# Nanobody substitutions at a helical surface of a Pseudomonas Tsi6 domain-containing protein

The nanobody (VHH) covers a largely helical surface of a Tsi6 domain-containing protein from Pseudomonas, where nonpolar side chains lie beside acidic ones and the C-terminus. All structures and outcomes here come from computation, not from measurements of affinity.

Target sequence: MITIRSTQMDALQRERYLKYARRLVPEVQNSCSVMVQAETENTLLEKILLNLQQAEQYGLFEDRHTKVFVECCFLLGADFHLQPDINKVLNSEGLTADMKVFQMLKKIDASFI

Starting nanobody: QVQLVESGGGLVQPGGSLRLSCAASGFTSVIISMGWYRQAPGKQRELVARFIRWGLTNYADSVKGRFTISGDNAKNTVYLQMNSLKPEDTAVYYCNARAVTSPGSPELYDYWGQGTQVTVSS

Predicted starting complex, target first:
Amino acid sequence: MITIRSTQMDALQRERYLKYARRLVPEVQNSCSVMVQAETENTLLEKILLNLQQAEQYGLFEDRHTKVFVECCFLLGADFHLQPDINKVLNSEGLTADMKVFQMLKKIDASFI
Amino acid sequence: QVQLVESGGGLVQPGGSLRLSCAASGFTSVIISMGWYRQAPGKQRELVARFIRWGLTNYADSVKGRFTISGDNAKNTVYLQMNSLKPEDTAVYYCNARAVTSPGSPELYDYWGQGTQVTVSS
């Protein structure tokens, strides 16, 4: 019965991951408003899941970091993180998650001015 | 019809304080940041302070430690608390908002207020 227990643990982990992504749907609908108004809840969920997977590849796991990353994807475009200056920050092995988000936001701010 | 309305300017003695407010209305877009610029007679408009959603702030070196910007994303409002005012701070202060529009193909737009006069003199 080890196989049955391993499968139940995988399903529980997957369900917790999806539960987190589902909580972000209404938060994104509120914070990104008009930018996502044409999206269904299902299409938002799918996009949020992809954005979360990308954030994890950059070492961003905590809610306060991943929410910012997800919102940037909807506000600035899904590929915002591929801009050279931003991508270099996100791939830095010498920066904490806090510093990655802080430096990312500074680069975004500089692009407006 | 987007509008940025500044308030709180006026005449104050050196060392005094003023609090500027800027309220944005009529937006059908998402505001990314709001801020204050100033322009003295014969000079170019310069950045004073910006408030970026998610809590990031940016200040000109000349105002660090004296001015504080704060914002409320839910109300599309930004405030500038100006303390220890100097004659060099005399200028017209302009509110700015930067917003994104066009879902799927984001476009960035700048919006400007009409300005509010701040005069620091004996």

Numbering is sequential along each chain rather than by an antibody scheme. Residues belong to the nanobody unless marked as the target's. Each mutant is built on and compared with the template, the best design up to that point.

## The three CDRs and the nonpolar surface

The first mutant combines I32T, V100F and L108F. In the template, I32 rests against target L75 and F112, V100 against target M35, and L108 against target F112. The result is a large predicted loss. The complex cannot be modelled reliably, and the effect of making one nonpolar contact polar cannot be separated from that of enlarging the others.

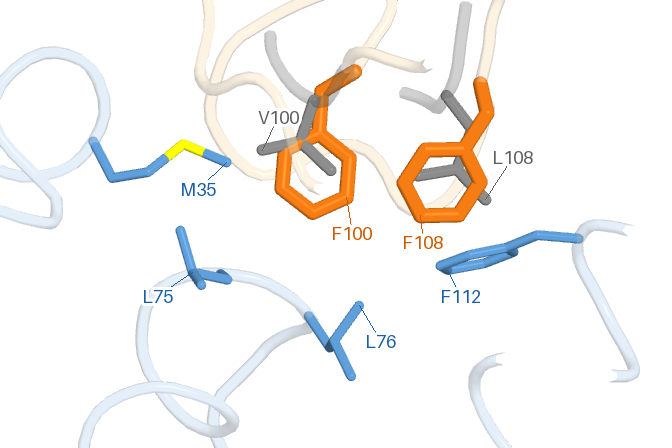
V100F and L108F near target M35, L75, L76 and F112, with old side chains in gray, new ones in orange and target residues in blue. Only one of the repeated predictions is pictured each time, with dashes for its possible hydrogen bonds; some don't hold up in repeat predictions, and the text doesn't count them.

T28Y, W54M and P103K come next. T28 grazes target V34 and P103 meets target M35, while W54 lies against target V68, E71, C72, L75 and L105 and hydrogen-bonds to that glutamate. Computed binding goes down. Y28 remains peripheral, K103 makes no lasting contact, and M54 keeps only target V68 and L105. Losing the broad indole ring and its hydrogen-bond donor is a plausible cause, though not an isolated one.

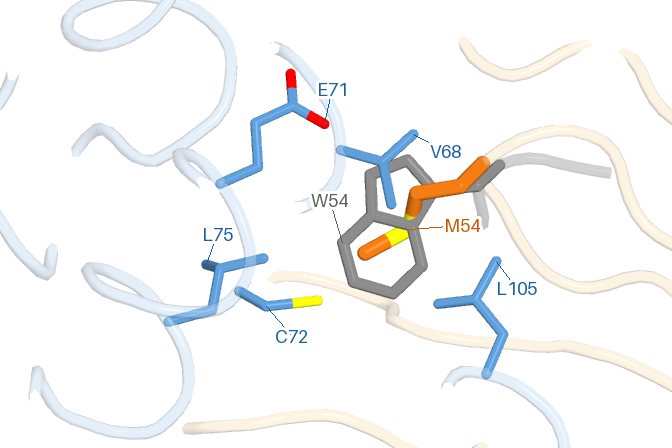
W54M among target V68, E71, C72, L75 and L105.

Another mutant carries V30M, R98K and V100F. V30 touches target C32, M35 and L75, and V100 shares that methionine; R98 leans on target F112 and hydrogen-bonds to its backbone. This is a much poorer predicted binder, with no dependable placement. Larger side chains may crowd target M35, but no single substitution can be blamed.

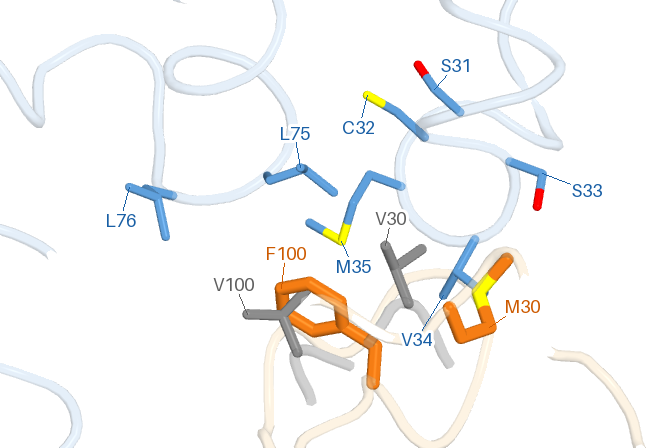
V30M and V100F near target C32, M35 and L75.

## Arginines in CDR2 and CDR3

R53F replaces an arginine that hydrogen-bonds to the backbone of target S31 and lies along target L75. It is expected to reduce affinity sharply. The binding geometry becomes uncertain, perhaps because a rigid phenyl ring cannot reproduce arginine's flexible reach or its hydrogen bond.

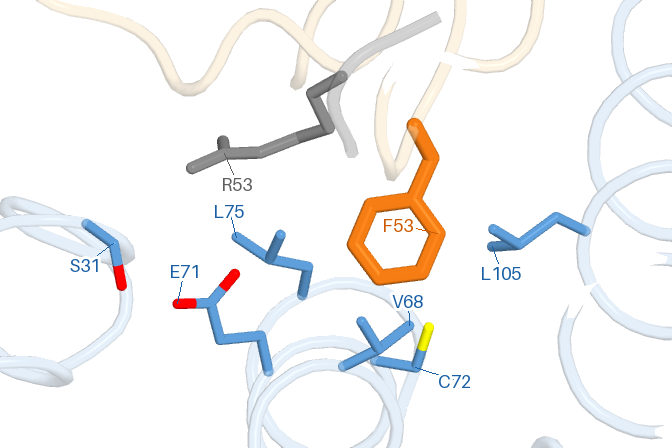
R53F, laid onto the earlier design's pose, near target S31, E71 and L75.

R98G removes the side chain that rests on target F112 and bonds to its backbone. The substitution brings a large predicted gain and is carried into the template. G98 has no persistent contact, but Y37 now reaches target I113, and R50 meets target F112 and hydrogen-bonds to the backbone of target D109, which I52 leaves. Removing a bulky side chain may let the target's C-terminal end settle against these other residues.

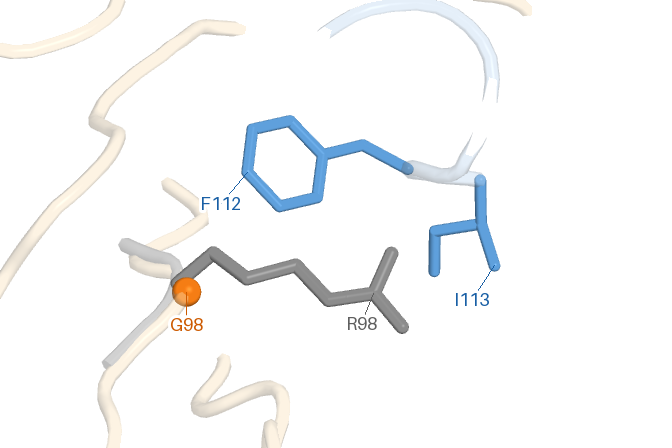
R98G beside target F112 and I113.

## CDR2 and CDR3 along the target helices

On the R98G template, I52M, T101I and P106D alter an isoleucine touching target L105 and F112, a threonine brushing target M35, and a proline covering target M35, L75, L76 and G77. Computed binding goes down steeply. M52 contacts target L105, I108 and D109, I101 stays clear, and D106 only skims target L76; N58 also loses its hydrogen bond to target D109. A charge may suit the proline's nonpolar site poorly, although the other substitutions could contribute.

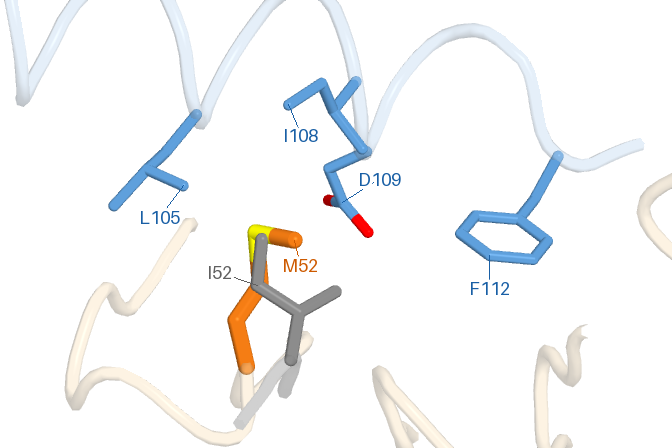
I52M near target L105, I108, D109 and F112.

S29T, L56V and P103I are tested together. S29 is at the fringe of target V34, L56 spans target F102, L105, K106 and D109, and P103 touches target M35. The mutant is a poorer predicted binder. T29 and I103 form no stable contacts, and V56 retains only target F102 and L105, suggesting that shorter reach is part of the cost.

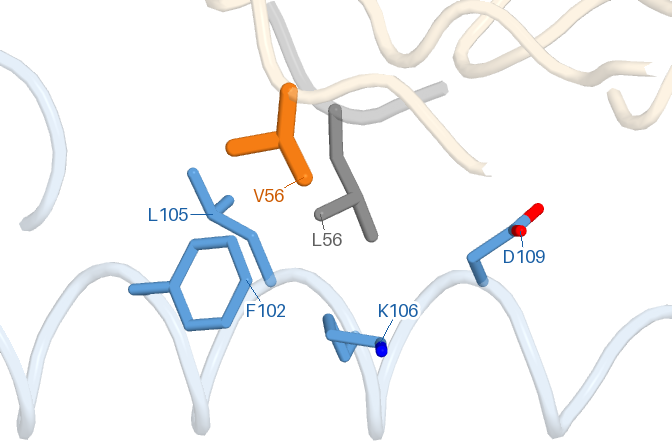
L56V facing target F102, L105, K106 and D109.

## The patch around target M35 and L75

V100L lengthens a valine that sits against target M35 and L75. A large predicted loss follows, and the nanobody can no longer be placed with confidence. Since both V100F mutants behave similarly, the site probably has little room for anything larger than valine.

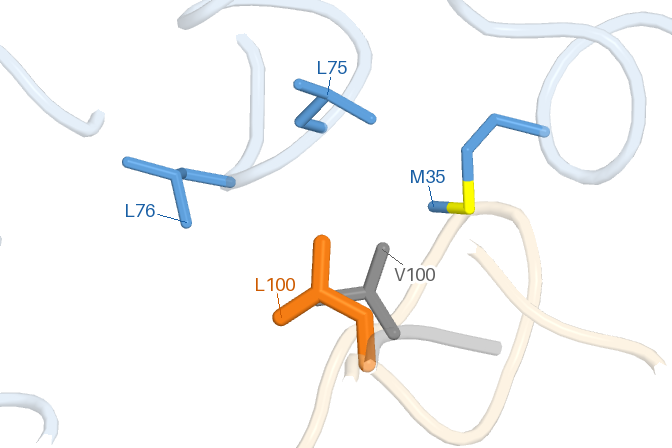
V100L beside target M35, L75 and L76.

V30T exchanges a methyl for a hydroxyl in a side chain contacting target C32, M35 and L75. This is expected to reduce affinity. T30 keeps only target L75, and V100 loses its contact with that leucine. With size nearly unchanged, polarity is the likely problem.

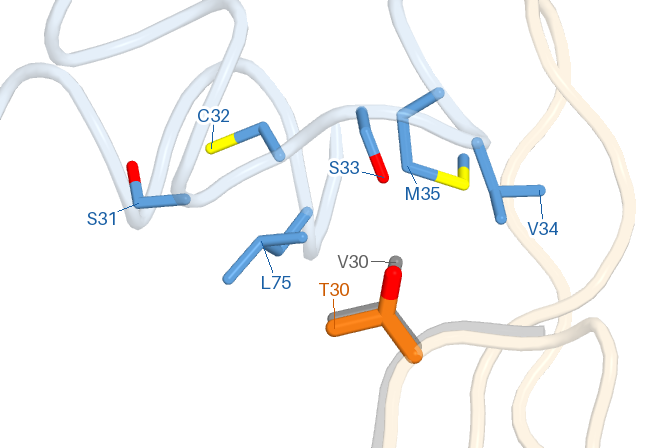
V30T near target C32, M35 and L75.

## The target's C-terminal helix

I32L, L56I and L108N change two residues that touch target F112, along with the leucine lying across target F102, L105, K106 and D109. The combination is a far poorer predicted binder. L32 adds target L75, N108 stays on target F112 and bonds to the backbone of target I113, and I56 loses target D109. Elsewhere, the contacts of Y37 with target I113, I52 with target F112 and N58 with target D109 disappear. The new hydrogen bond apparently does not offset the disruption, whose source is unresolved.

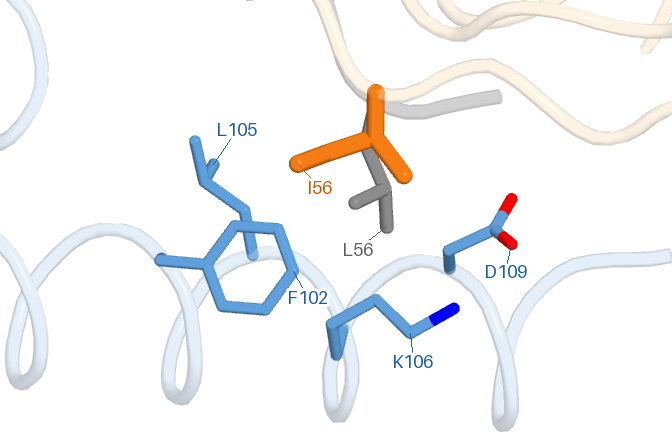
L56I alongside target F102, L105, K106 and D109.

L108M alone replaces a leucine resting on target F112. Computed binding is essentially unchanged, and the template keeps leucine. Methionine preserves the contact, presumably because it offers a similar nonpolar volume.

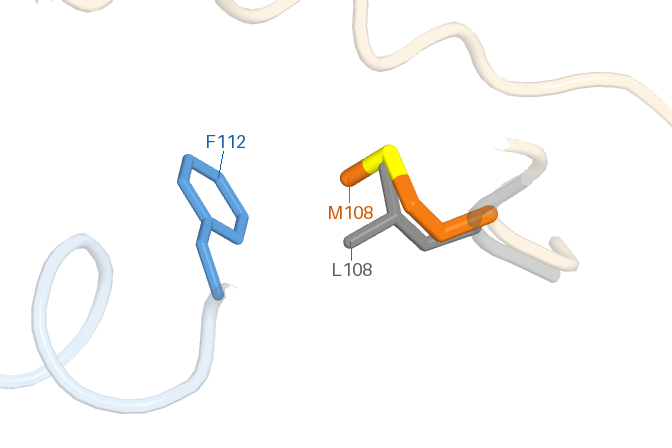
L108M against target F112.

N96D alters a residue with no regular contact with the target. The outcome is a predicted loss. D96 makes no contact either, but S33 leaves target F112, Y37 leaves target I113, and R50 loses its bond to the backbone of target D109. The effect seems indirect, possibly reflecting added negative charge near the target's C-terminus.

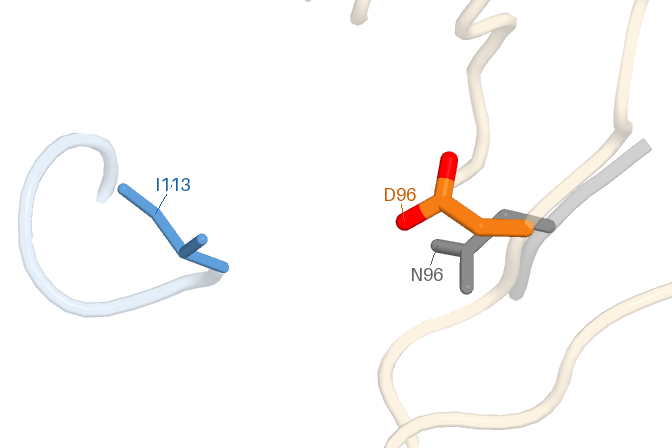
N96D near target I113.

L56E puts a carboxylate in place of the leucine that covers target F102, L105, K106 and D109. Affinity is expected to fall markedly. E56 disengages without pairing with target K106, and both S33 and R50 lose target F112. The site probably needs nonpolar packing, and target D109 may also repel the acid.

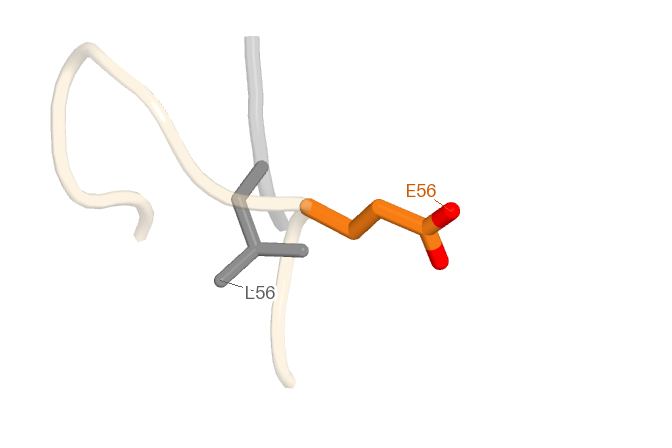
L56E, with the old binder laid onto the new pose and no target residue close enough to be drawn.

## The rim of the interface and CDR1

S29Y, L56F and P106N replace the serine near target V34, the leucine on target F102, L105, K106 and D109, and the proline on target M35, L75, L76 and G77. The mutant shows neither a predicted gain nor a loss and is not retained. Y29 stays marginal and F56 keeps the leucine's partners. N106 touches target L76 and G77 and hydrogen-bonds to the backbone of target F74 and L75, which may make up for the lost packing.

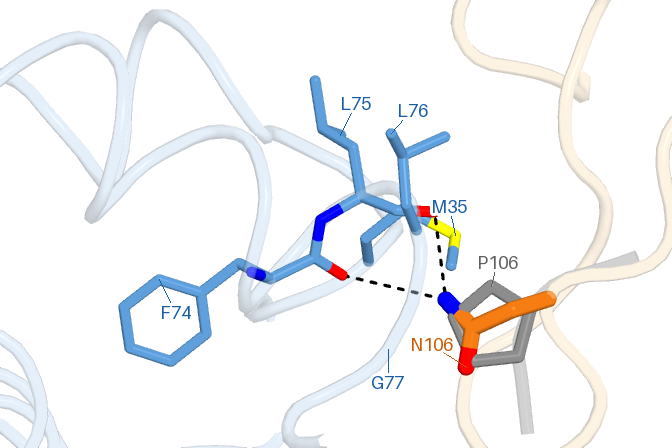
P106N near target M35, F74, L75, L76 and G77.

T28N, N58I and D110S are introduced together. T28 brushes target V34, N58 hydrogen-bonds to target D109, and D110 touches target I113. Computed binding goes up, and all three enter the template. N28 remains marginal, I58 only grazes target K106 and D109, and S110 bonds to the backbone of target F112. S33 now hydrogen-bonds to target D109, against which the side chains of R50 and I52 also settle, while the Y37 contact and R50 backbone bond gained with R98G lapse. Removing an acid near the target's C-terminus may help, but the credit cannot be divided.

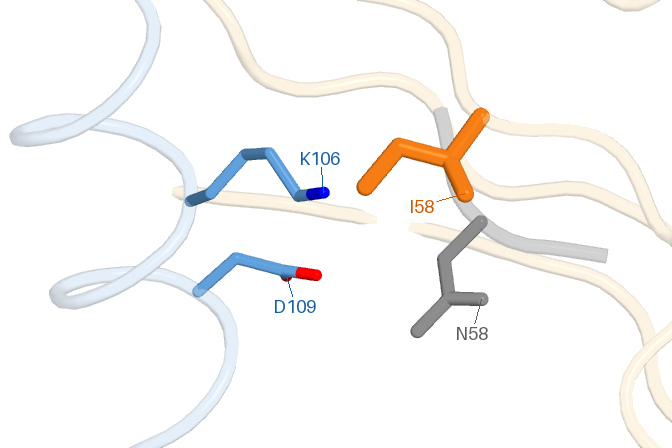
N58I beside target K106 and D109.

V30G removes a side chain that, in this template, contacts target M35 and L75. The mutant is a poorer predicted binder. G30 merely skims target V34, and R53 picks up target L75. Together with V30T, this suggests that the position needs to fill a small nonpolar space.

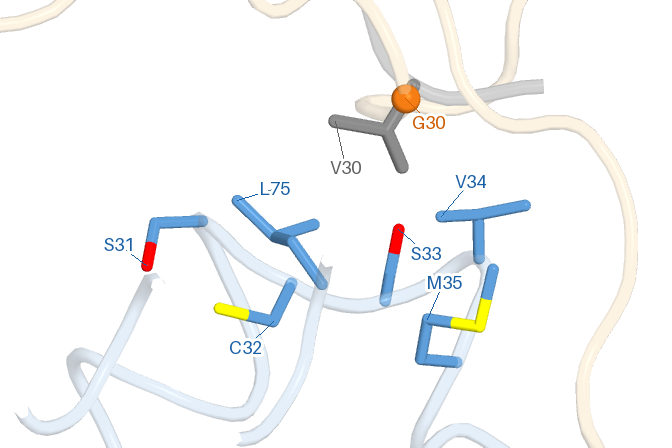
V30G near target V34, M35 and L75.

## The complex and the target's preferences

The best design overall carries T28N, N58I, R98G and D110S. It is a much better predicted binder than the starting nanobody, and its interface is modelled with confidence.

Final nanobody: QVQLVESGGGLVQPGGSLRLSCAASGFNSVIISMGWYRQAPGKQRELVARFIRWGLTIYADSVKGRFTISGDNAKNTVYLQMNSLKPEDTAVYYCNAGAVTSPGSPELYSYWGQGTQVTVSS

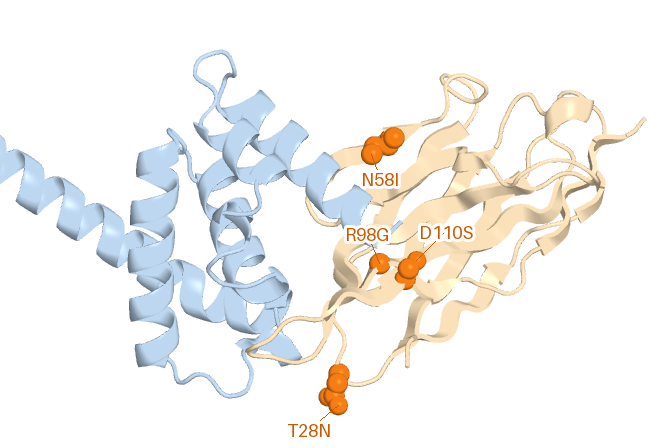
The final complex, with the target in pale blue, the nanobody in pale orange and side chains that differ from the start as orange spheres.

Around target M35 and L75, the predictions favor compact nonpolar side chains: valine at 30, rather than threonine or glycine, and valine at 100, rather than anything larger tested. The CDR3 prolines at 103 and 106 also cover this patch. In CDR2, they favor R53 for its bond to the backbone of target S31 and a sizeable nonpolar residue at 56 over target F102 and L105. W54, which pairs broad packing with a bond to target E71, also appears worth keeping, although it is changed only in combination.

Toward the target's C-terminus, the favored arrangement has glycine at 98, with I32 and leucine or methionine at 108 against target F112. In the final model, S110 bonds to the backbone of target F112, while target D109 receives a hydrogen bond from S33 and a salt bridge from R50. The predictions argue against an acid at 56 or 96, phenylalanine at 53, a return to arginine at 98, and extra bulk at 100.